A two-helix minibinder for a stickleback SEA domain protein

A lone tryptophan sits on a helix rich in leucine and serine near the end of the target, a SEA domain-containing protein from Gasterosteus aculeatus. A 66-residue minibinder lies against this helix and nearby loops. No affinity measurements support what follows: structures and outcomes alike are computed.

Target: ATRTPPTTTIAVVPTSPAAVTSEAVTTRRLTFRSAGETFTTDLLNPSSAAFQRRASLITSTLVPFYQRAFTAFRTLTVTSFRNGSIINNMDITFASASVPNGTQIGNVLIQAASTITAFNVDLNSIVVDGSQVSSGVSHKISLITASFLVLSSWILSNQQ

Starting binder: GPTPEERRQGALNRTQNFKSYVQKQIRDTREELAKDPGNREIQMTLALLYIALRITEARERRLLAQ

The two are predicted to dock like this:
Amino acid sequence: ATRTPPTTTIAVVPTSPAAVTSEAVTTRRLTFRSAGETFTTDLLNPSSAAFQRRASLITSTLVPFYQRAFTAFRTLTVTSFRNGSIINNMDITFASASVPNGTQIGNVLIQAASTITAFNVDLNSIVVDGSQVSSGVSHKISLITASFLVLSSWILSNQQ
Amino acid sequence: GPTPEERRQGALNRTQNFKSYVQKQIRDTREELAKDPGNREIQMTLALLYIALRITEARERRLLAQ
Repeated sequence: ATRTPPTTTIAVVPTSPAAVTSEAVTTRRLTFRSAGETFTTDLLNPSSAAFQRRASLITSTLVPFYQRAFTAFRTLTVTSFRNGSIINNMDITFASASVPNGTQIGNVLIQAASTITAFNVDLNSIVVDGSQVSSGVSHKISLITASFLVLSSWILSNQQ
Repeated sequence: GPTPEERRQGALNRTQNFKSYVQKQIRDTREELAKDPGNREIQMTLALLYIALRITEARERRLLAQ
């Protein structure tokens, strides 16, 4: 905040409104399929108990992963479910100064999926802003990511 | 809460989903390696993916045998 200019009739008050007033946020759309789970028509209605229970489950499960991965993370909001076993759609918002790309967003879910038992995540179904994370024109998994997949396989092997 | 069988089926589903993902990454990485056969980073990446696949397949076999 700046002082009101008491003695200047015409003054440009230097401010930092983006940092103080409303933070600019950027929204990414995340979609994944929960294979092997039965879709019910109640899930089409955001006011239904079924929708609200599943949305809350997804939010409470995924938010901690995104919070740990990105200091710019702000919110994750389930927006809809569609038939296809269950196709889960959500909006994730980030501070616009540090928005991760779709690969980074999808990789959080890929890495977390081995520890998630509350719902199924079909890793080949992950889409961010309409682009599949595990597919596309340019594909190159990094050595670091492959090392993490070895770790993930051990985590899965030790689950109950 | 889930029964022991429901937990086993959930674990099997997660393991098979992960296996499918790793298998896709192997296929794509083999295609990249074919374009640049001497690339040691791609060679090592592929080796790590095969290790992940072996571990995952062993888990799958154990779950299927229960």

Residues numbered above 100 belong to the target, as does A35; all others are the binder's. Each design is made from and compared with the reference, the best design so far.

1. What does swapping T to I at position 45, in the second helix, do? Prediction: It stabilizes the complex. T45 only grazes the target, whereas I45 rests against I141, S142 and L143. The larger nonpolar side chain probably suits this hydrophobic patch. This design becomes the reference.

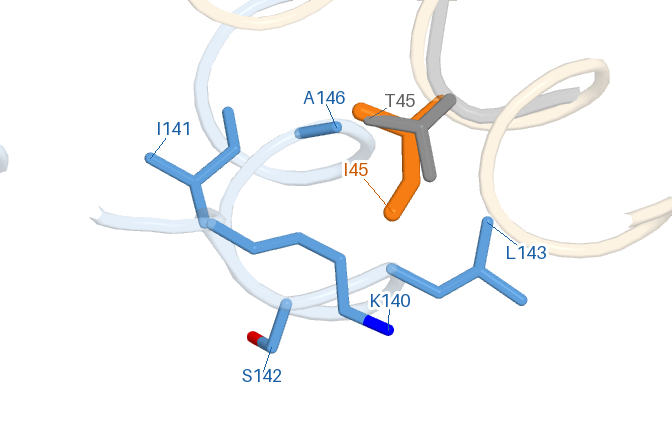
T to I at position 45 near target I141, S142 and L143, with the old side chain gray, the new one orange and target residues blue. These views use one predicted model apiece and draw its polar contacts as dashes; a bond that most other predictions lack is treated as absent in the text.

2. How do P to Q at position 2 and L to F at position 48 fare? Prediction: The design is far inferior by the score, and the reference stays. No reliable binding arrangement emerges. P2, in a loop, has no stable contact, while L48 lies against A146 and V150. A rigid ring may crowd that spot, though neither swap is tested alone.

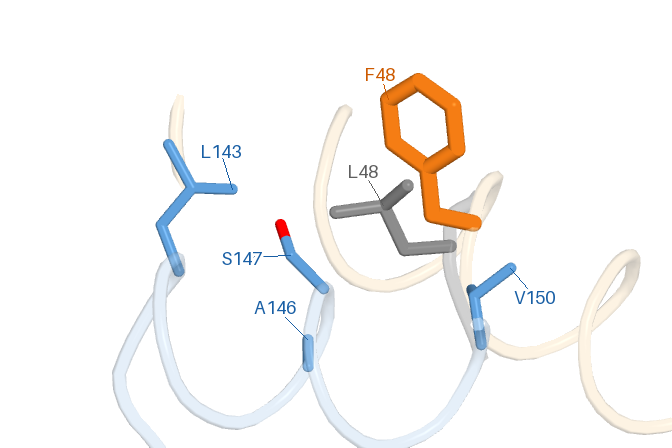
L to F at position 48, overlaid on the earlier pose near target A146 and V150.

3. What follows from F to L at position 18, K to N at 24 and I to T at 45? Prediction: Binding is about unchanged, so the reference stays. In the first helix, L18 keeps S152, S153 and L156 but loses L149, and N24 hydrogen-bonds to N124 where K24 bonded to the S134 backbone. T45 gives up the isoleucine's packing, a cost the other swaps may offset.

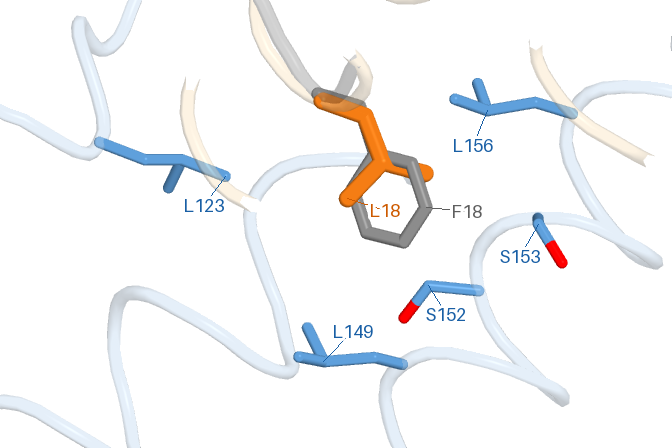
F to L at position 18 near target L149, S152, S153 and L156.

4. What about N to Y at position 13, in the first helix? Prediction: The design binds more tightly and becomes the reference. N13 has no lasting partner, but Y13 reaches A35 and N120. Its broad ring probably extends the interface over these loop residues.

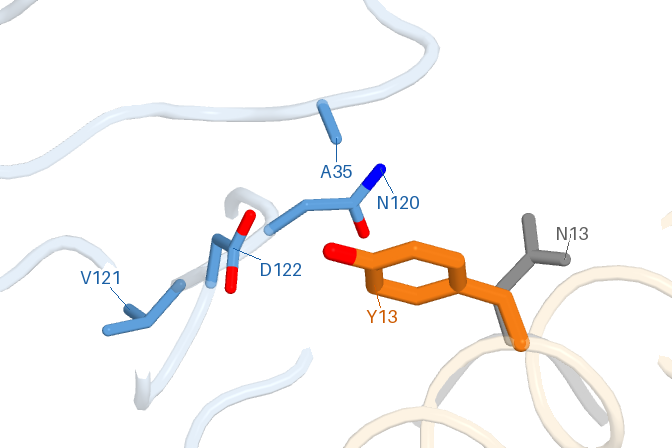
N to Y at position 13 near target A35 and N120.

5. How do F to L at position 18, E to R at 31 and E to Q at 32 compare? Prediction: Together they greatly stabilize the complex and are carried forward. L18 again loses L149, and position 31 has no stable contact either way. E32 only brushes the target, whereas Q32 hydrogen-bonds to the H139 backbone. An amide can donate a bond that a carboxylate cannot, but the credit cannot be divided among the swaps.

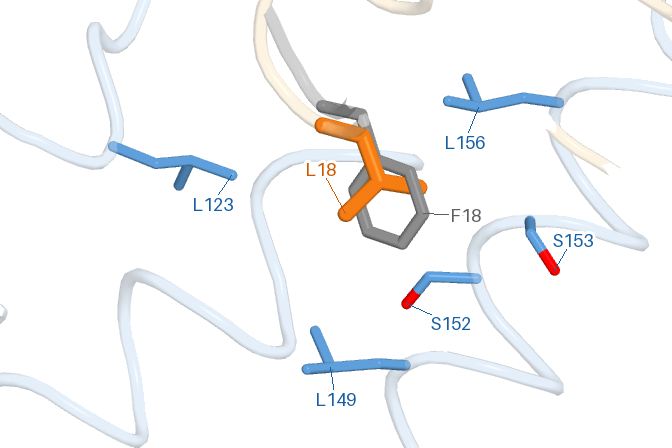
F to L at position 18 beside target S152, S153 and L156.

6. What comes of A to M at position 11 and A to S at 52? Prediction: The pair is superior by the score and joins the reference. M11 reaches Q159 and Q160, where alanine had no steady contact. S52 stays against L149 and V150, and its small hydroxyl adds a hydrogen bond to the L149 backbone. Either swap could account for the gain.

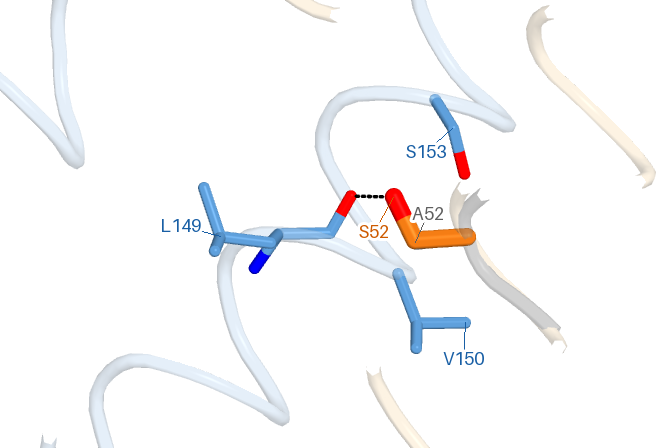
A to S at position 52 near target L149, V150 and S153.

7. What happens with T to V at position 15 and L to R at 48? Prediction: The design is level by the score, and the reference stays. V15 settles against L156, which threonine only skims. R48 trades V150 for L143 and S147, hydrogen-bonding to the serine. Elsewhere E41 gains a salt bridge to K140 while R14 loses its bond to Q159, so gains and losses may cancel.

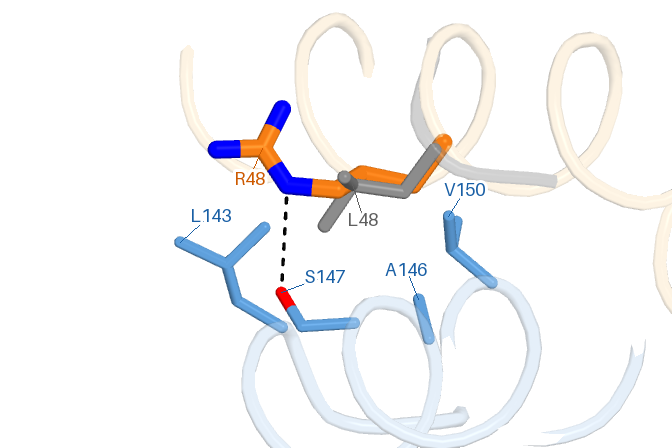
L to R at position 48 near target L143, A146, S147 and V150.

8. How do Y to H at position 21, L to P at 48 and S to A at 52 fare? Prediction: The design binds far more weakly and is dropped. H21 gains a hydrogen bond to N124 but loses S134, P48 loses V150, and A52 cannot bond to the L149 backbone. Proline also tends to disrupt helices, so several causes are plausible.

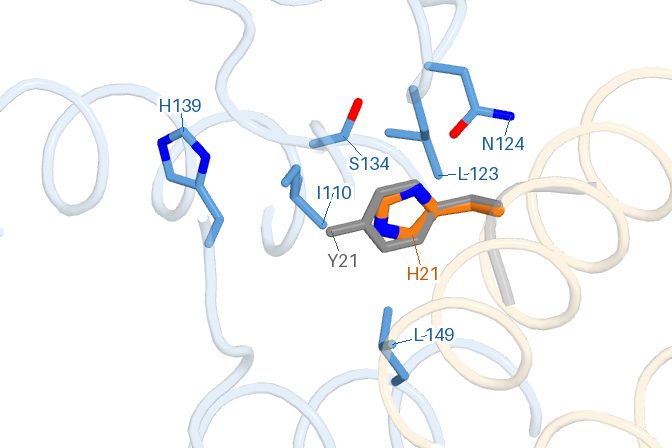
Y to H at position 21 near target I110, L123, N124, S134 and L149.

9. What do Q to K at position 25 and R to Y at 59 do? Prediction: They strongly destabilize the complex, so the reference stays. K25 still touches I141 but lacks glutamine's hydrogen bonds to H139 and the S134 backbone. Y59 lies against L156 and S157 without arginine's bonds to the L156 and Q159 backbones. Packing seems a poor substitute for these polar links.

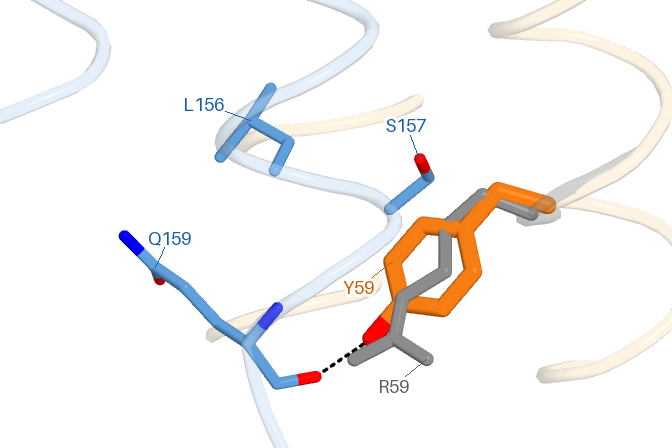
R to Y at position 59 near target L156, S157 and Q159.

10. What about N to M at position 17 and Q to N at 25? Prediction: The design is far inferior by the score and is set aside. N17 hydrogen-bonds to the V121 and L123 backbones, whereas nonpolar M17 merely rests on D122 and L123. N25 keeps I141 but loses both of glutamine's bonds, perhaps for lack of reach. Either loss could matter.

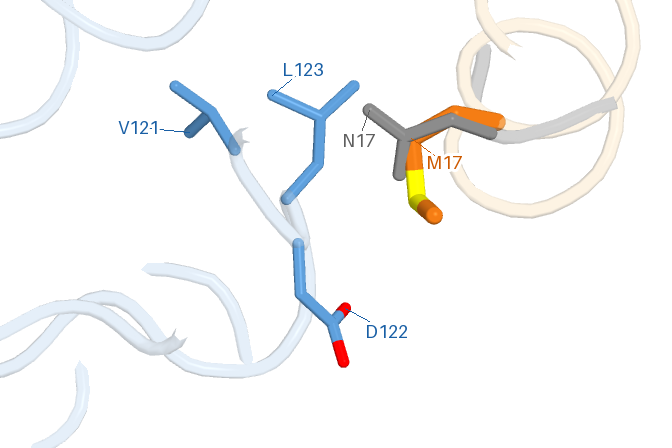
N to M at position 17 near target V121, D122 and L123.

11. What follows from K to N at position 24, L to R at 48 and I to E at 51? Prediction: The design binds more tightly and becomes the reference. N24 replaces lysine's contact with S135 by a hydrogen bond to N124. R48 keeps A146 and V150 and bonds to S147, while E51 still touches V150. One helical turn apart, E51 might steady R48, but N24 and R48 each appear earlier in neutral combinations, so no single swap earns the credit.

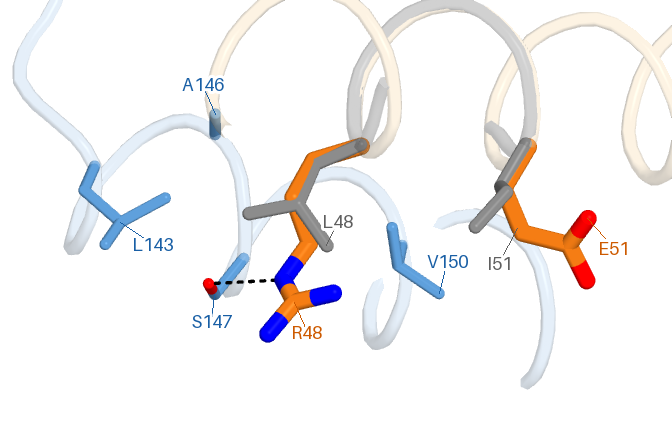
L to R at position 48 and I to E at 51 near target A146, S147 and V150.

12. What does N to H at position 17 do? Prediction: It severely destabilizes the complex, and the reference stays. The binder has no dependable placement. Histidine is polar too, but its ring probably cannot reproduce the compact amide's bonds to the V121 and L123 backbones.

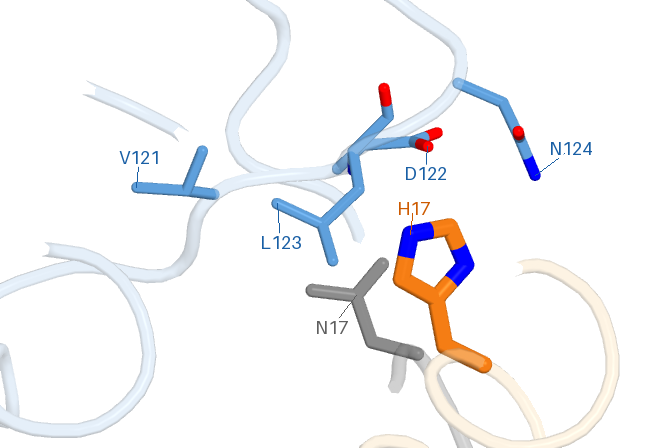
N to H at position 17 near target V121 and L123.

13. How does Y to T at position 13 compare? Prediction: Binding is much weaker, and Y13 is kept. Tyrosine rests on N120, while threonine scarcely reaches it or A35. Nearby, N17 loses its bond to the L123 backbone. As with the original asparagine, a short side chain seems unable to cover this loop.

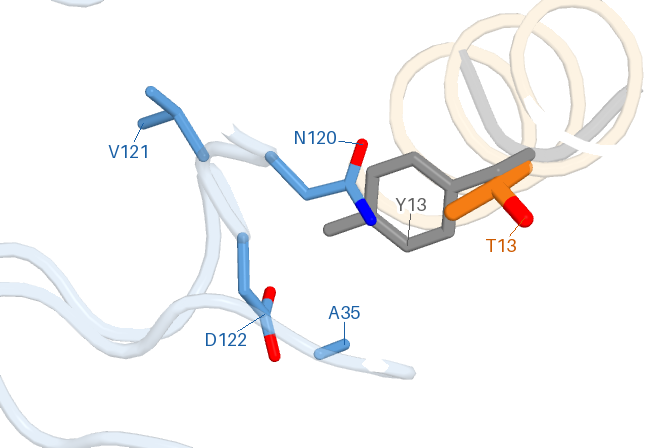
Y to T at position 13 near target A35 and N120.

14. What comes of R to W at position 7 and R to E at 62? Prediction: The complex is about as stable as before, so the reference stays. W7 preserves a hydrogen bond to the Q160 backbone and adds packing there. E62 loses arginine's bond to S157, and R14 loses L156 and Q159. The ring may compensate, or these contacts may count for little.

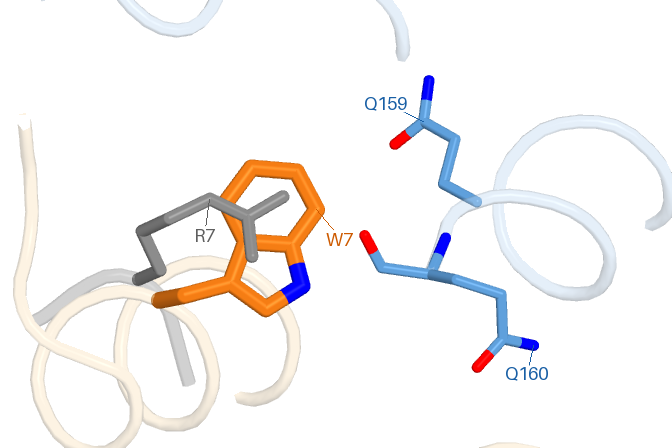
R to W at position 7 near target Q159 and Q160.

15. What happens with Y to R at position 13, L to R at 18 and S to A at 20? Prediction: The design is far inferior by the score and is discarded. No convincing complex emerges. The swaps remove the ring on N120, put a charge where leucine meets L156, and delete the hydroxyl bonded to N124. Each could contribute.

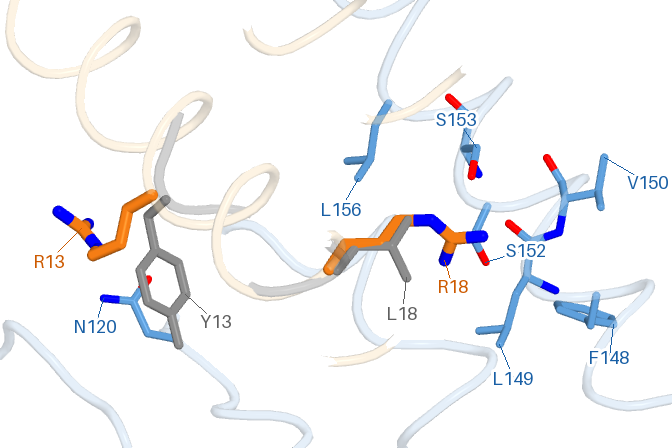
L to R at position 18 and Y to R at 13, overlaid on the earlier pose near target N120, S152, S153 and L156.

16. What about Y to L at position 21? Prediction: The design binds far more weakly, leaving the reference in place. Its position on the target is uncertain. Y21 spans I110, L123, N124, S134 and L149, and leucine, though hydrophobic, probably lacks the reach and flat shape to fill that pocket.

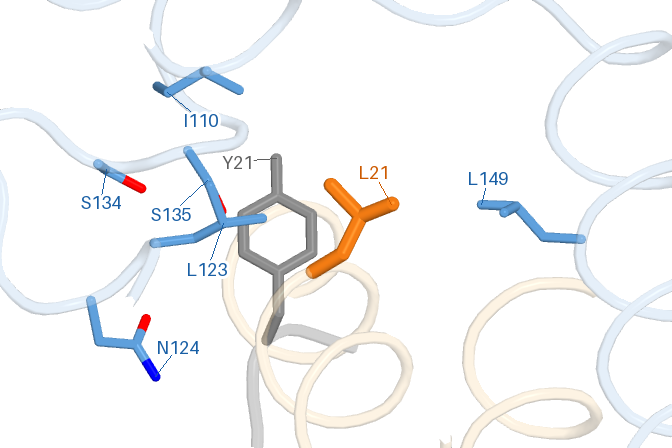
Y to L at position 21 near target I110, L123, N124, S134 and L149.

17. How do Y to W at position 13, R to L at 48 and R to A at 59 fare? Prediction: They destabilize the complex and are not kept. The binder sits differently: W13 touches N120 and now V121, but L48 moves to I144 and A59 to L151. Losing the arginines' bonds to S147 and the L156 and Q159 backbones may permit the shift, so tryptophan cannot be judged alone.

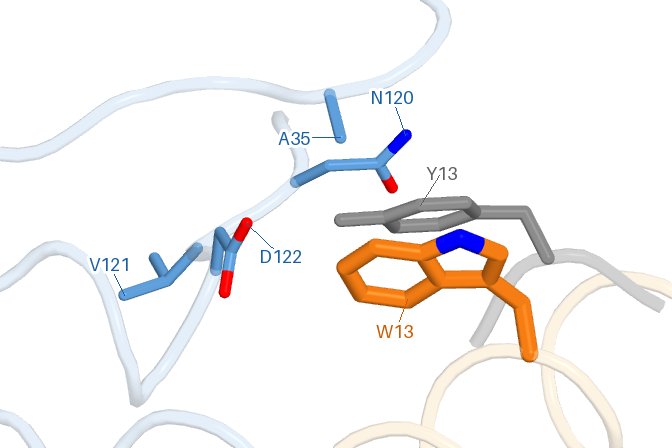
Y to W at position 13 near target N120 and V121.

18. What do M to I at position 11, I to Q at 55 and R to M at 59 do? Prediction: Binding is much weaker, and the reference stays. The binder again shifts. I11 leaves Q159 and Q160 for W154, I155 and N158; Q55 leaves S153 and W154 for F148; and M59 meets F148, L151, S152 and I155. Losing both the nonpolar contact with W154 and arginine's backbone bonds may unseat the second helix.

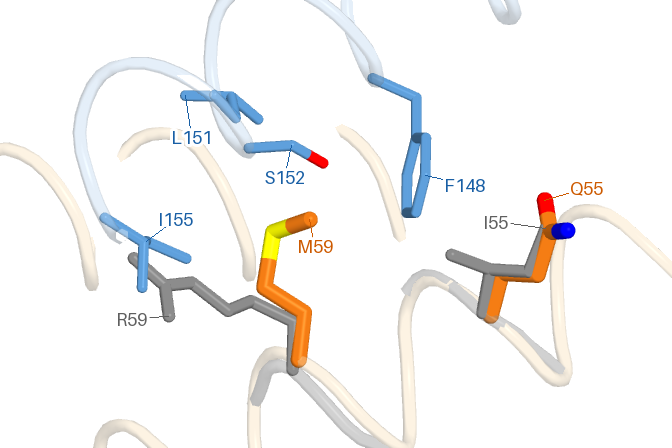
R to M at position 59 and I to Q at 55, with the old binder overlaid on the new pose near target F148, L151, S152 and I155.

Design 11 is the best overall, far superior to the start by the score, with a confidently predicted interface.

Final binder: GPTPEERRQGMLYRTQNLKSYVQNQIRDTRRQLAKDPGNREIQMILARLYESLRITEARERRLLAQ

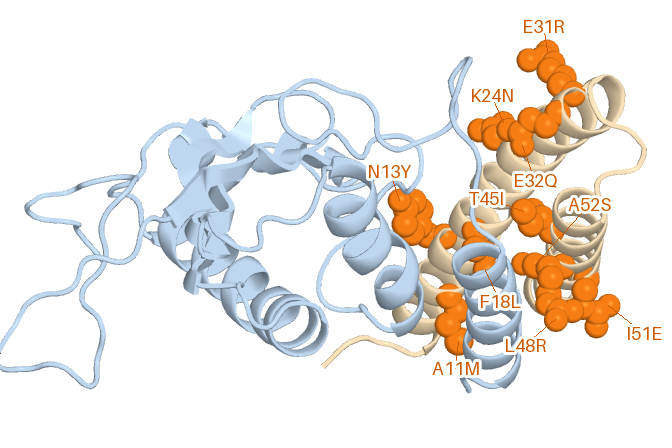
The final complex, with the target pale blue, the binder pale orange and side chains that differ from the start as orange spheres.

The predictions favor a binder that pairs well-fitted packing with hydrogen bonds to the target's backbone. Single swaps give the clearest guidance: tyrosine at 21 in the pocket around L123 and L149, asparagine at 17 against the V121 and L123 backbones, a large ring at 13 over N120, and isoleucine at 45 against I141 and L143.

Combined swaps lend weaker support to methionine at 11, leucine at 18, a small hydroxyl at 52, a nonpolar side chain at 55 against W154, amides at 24, 25 and 32, and arginine at 48 with glutamate at 51. Arginine also looks valuable at 59, since every design replacing it is inferior, though always alongside other swaps. The predictions disfavor short side chains at 13, histidine at 17 and leucine at 21, and, less certainly, phenylalanine or proline at 48 and a charge at 18.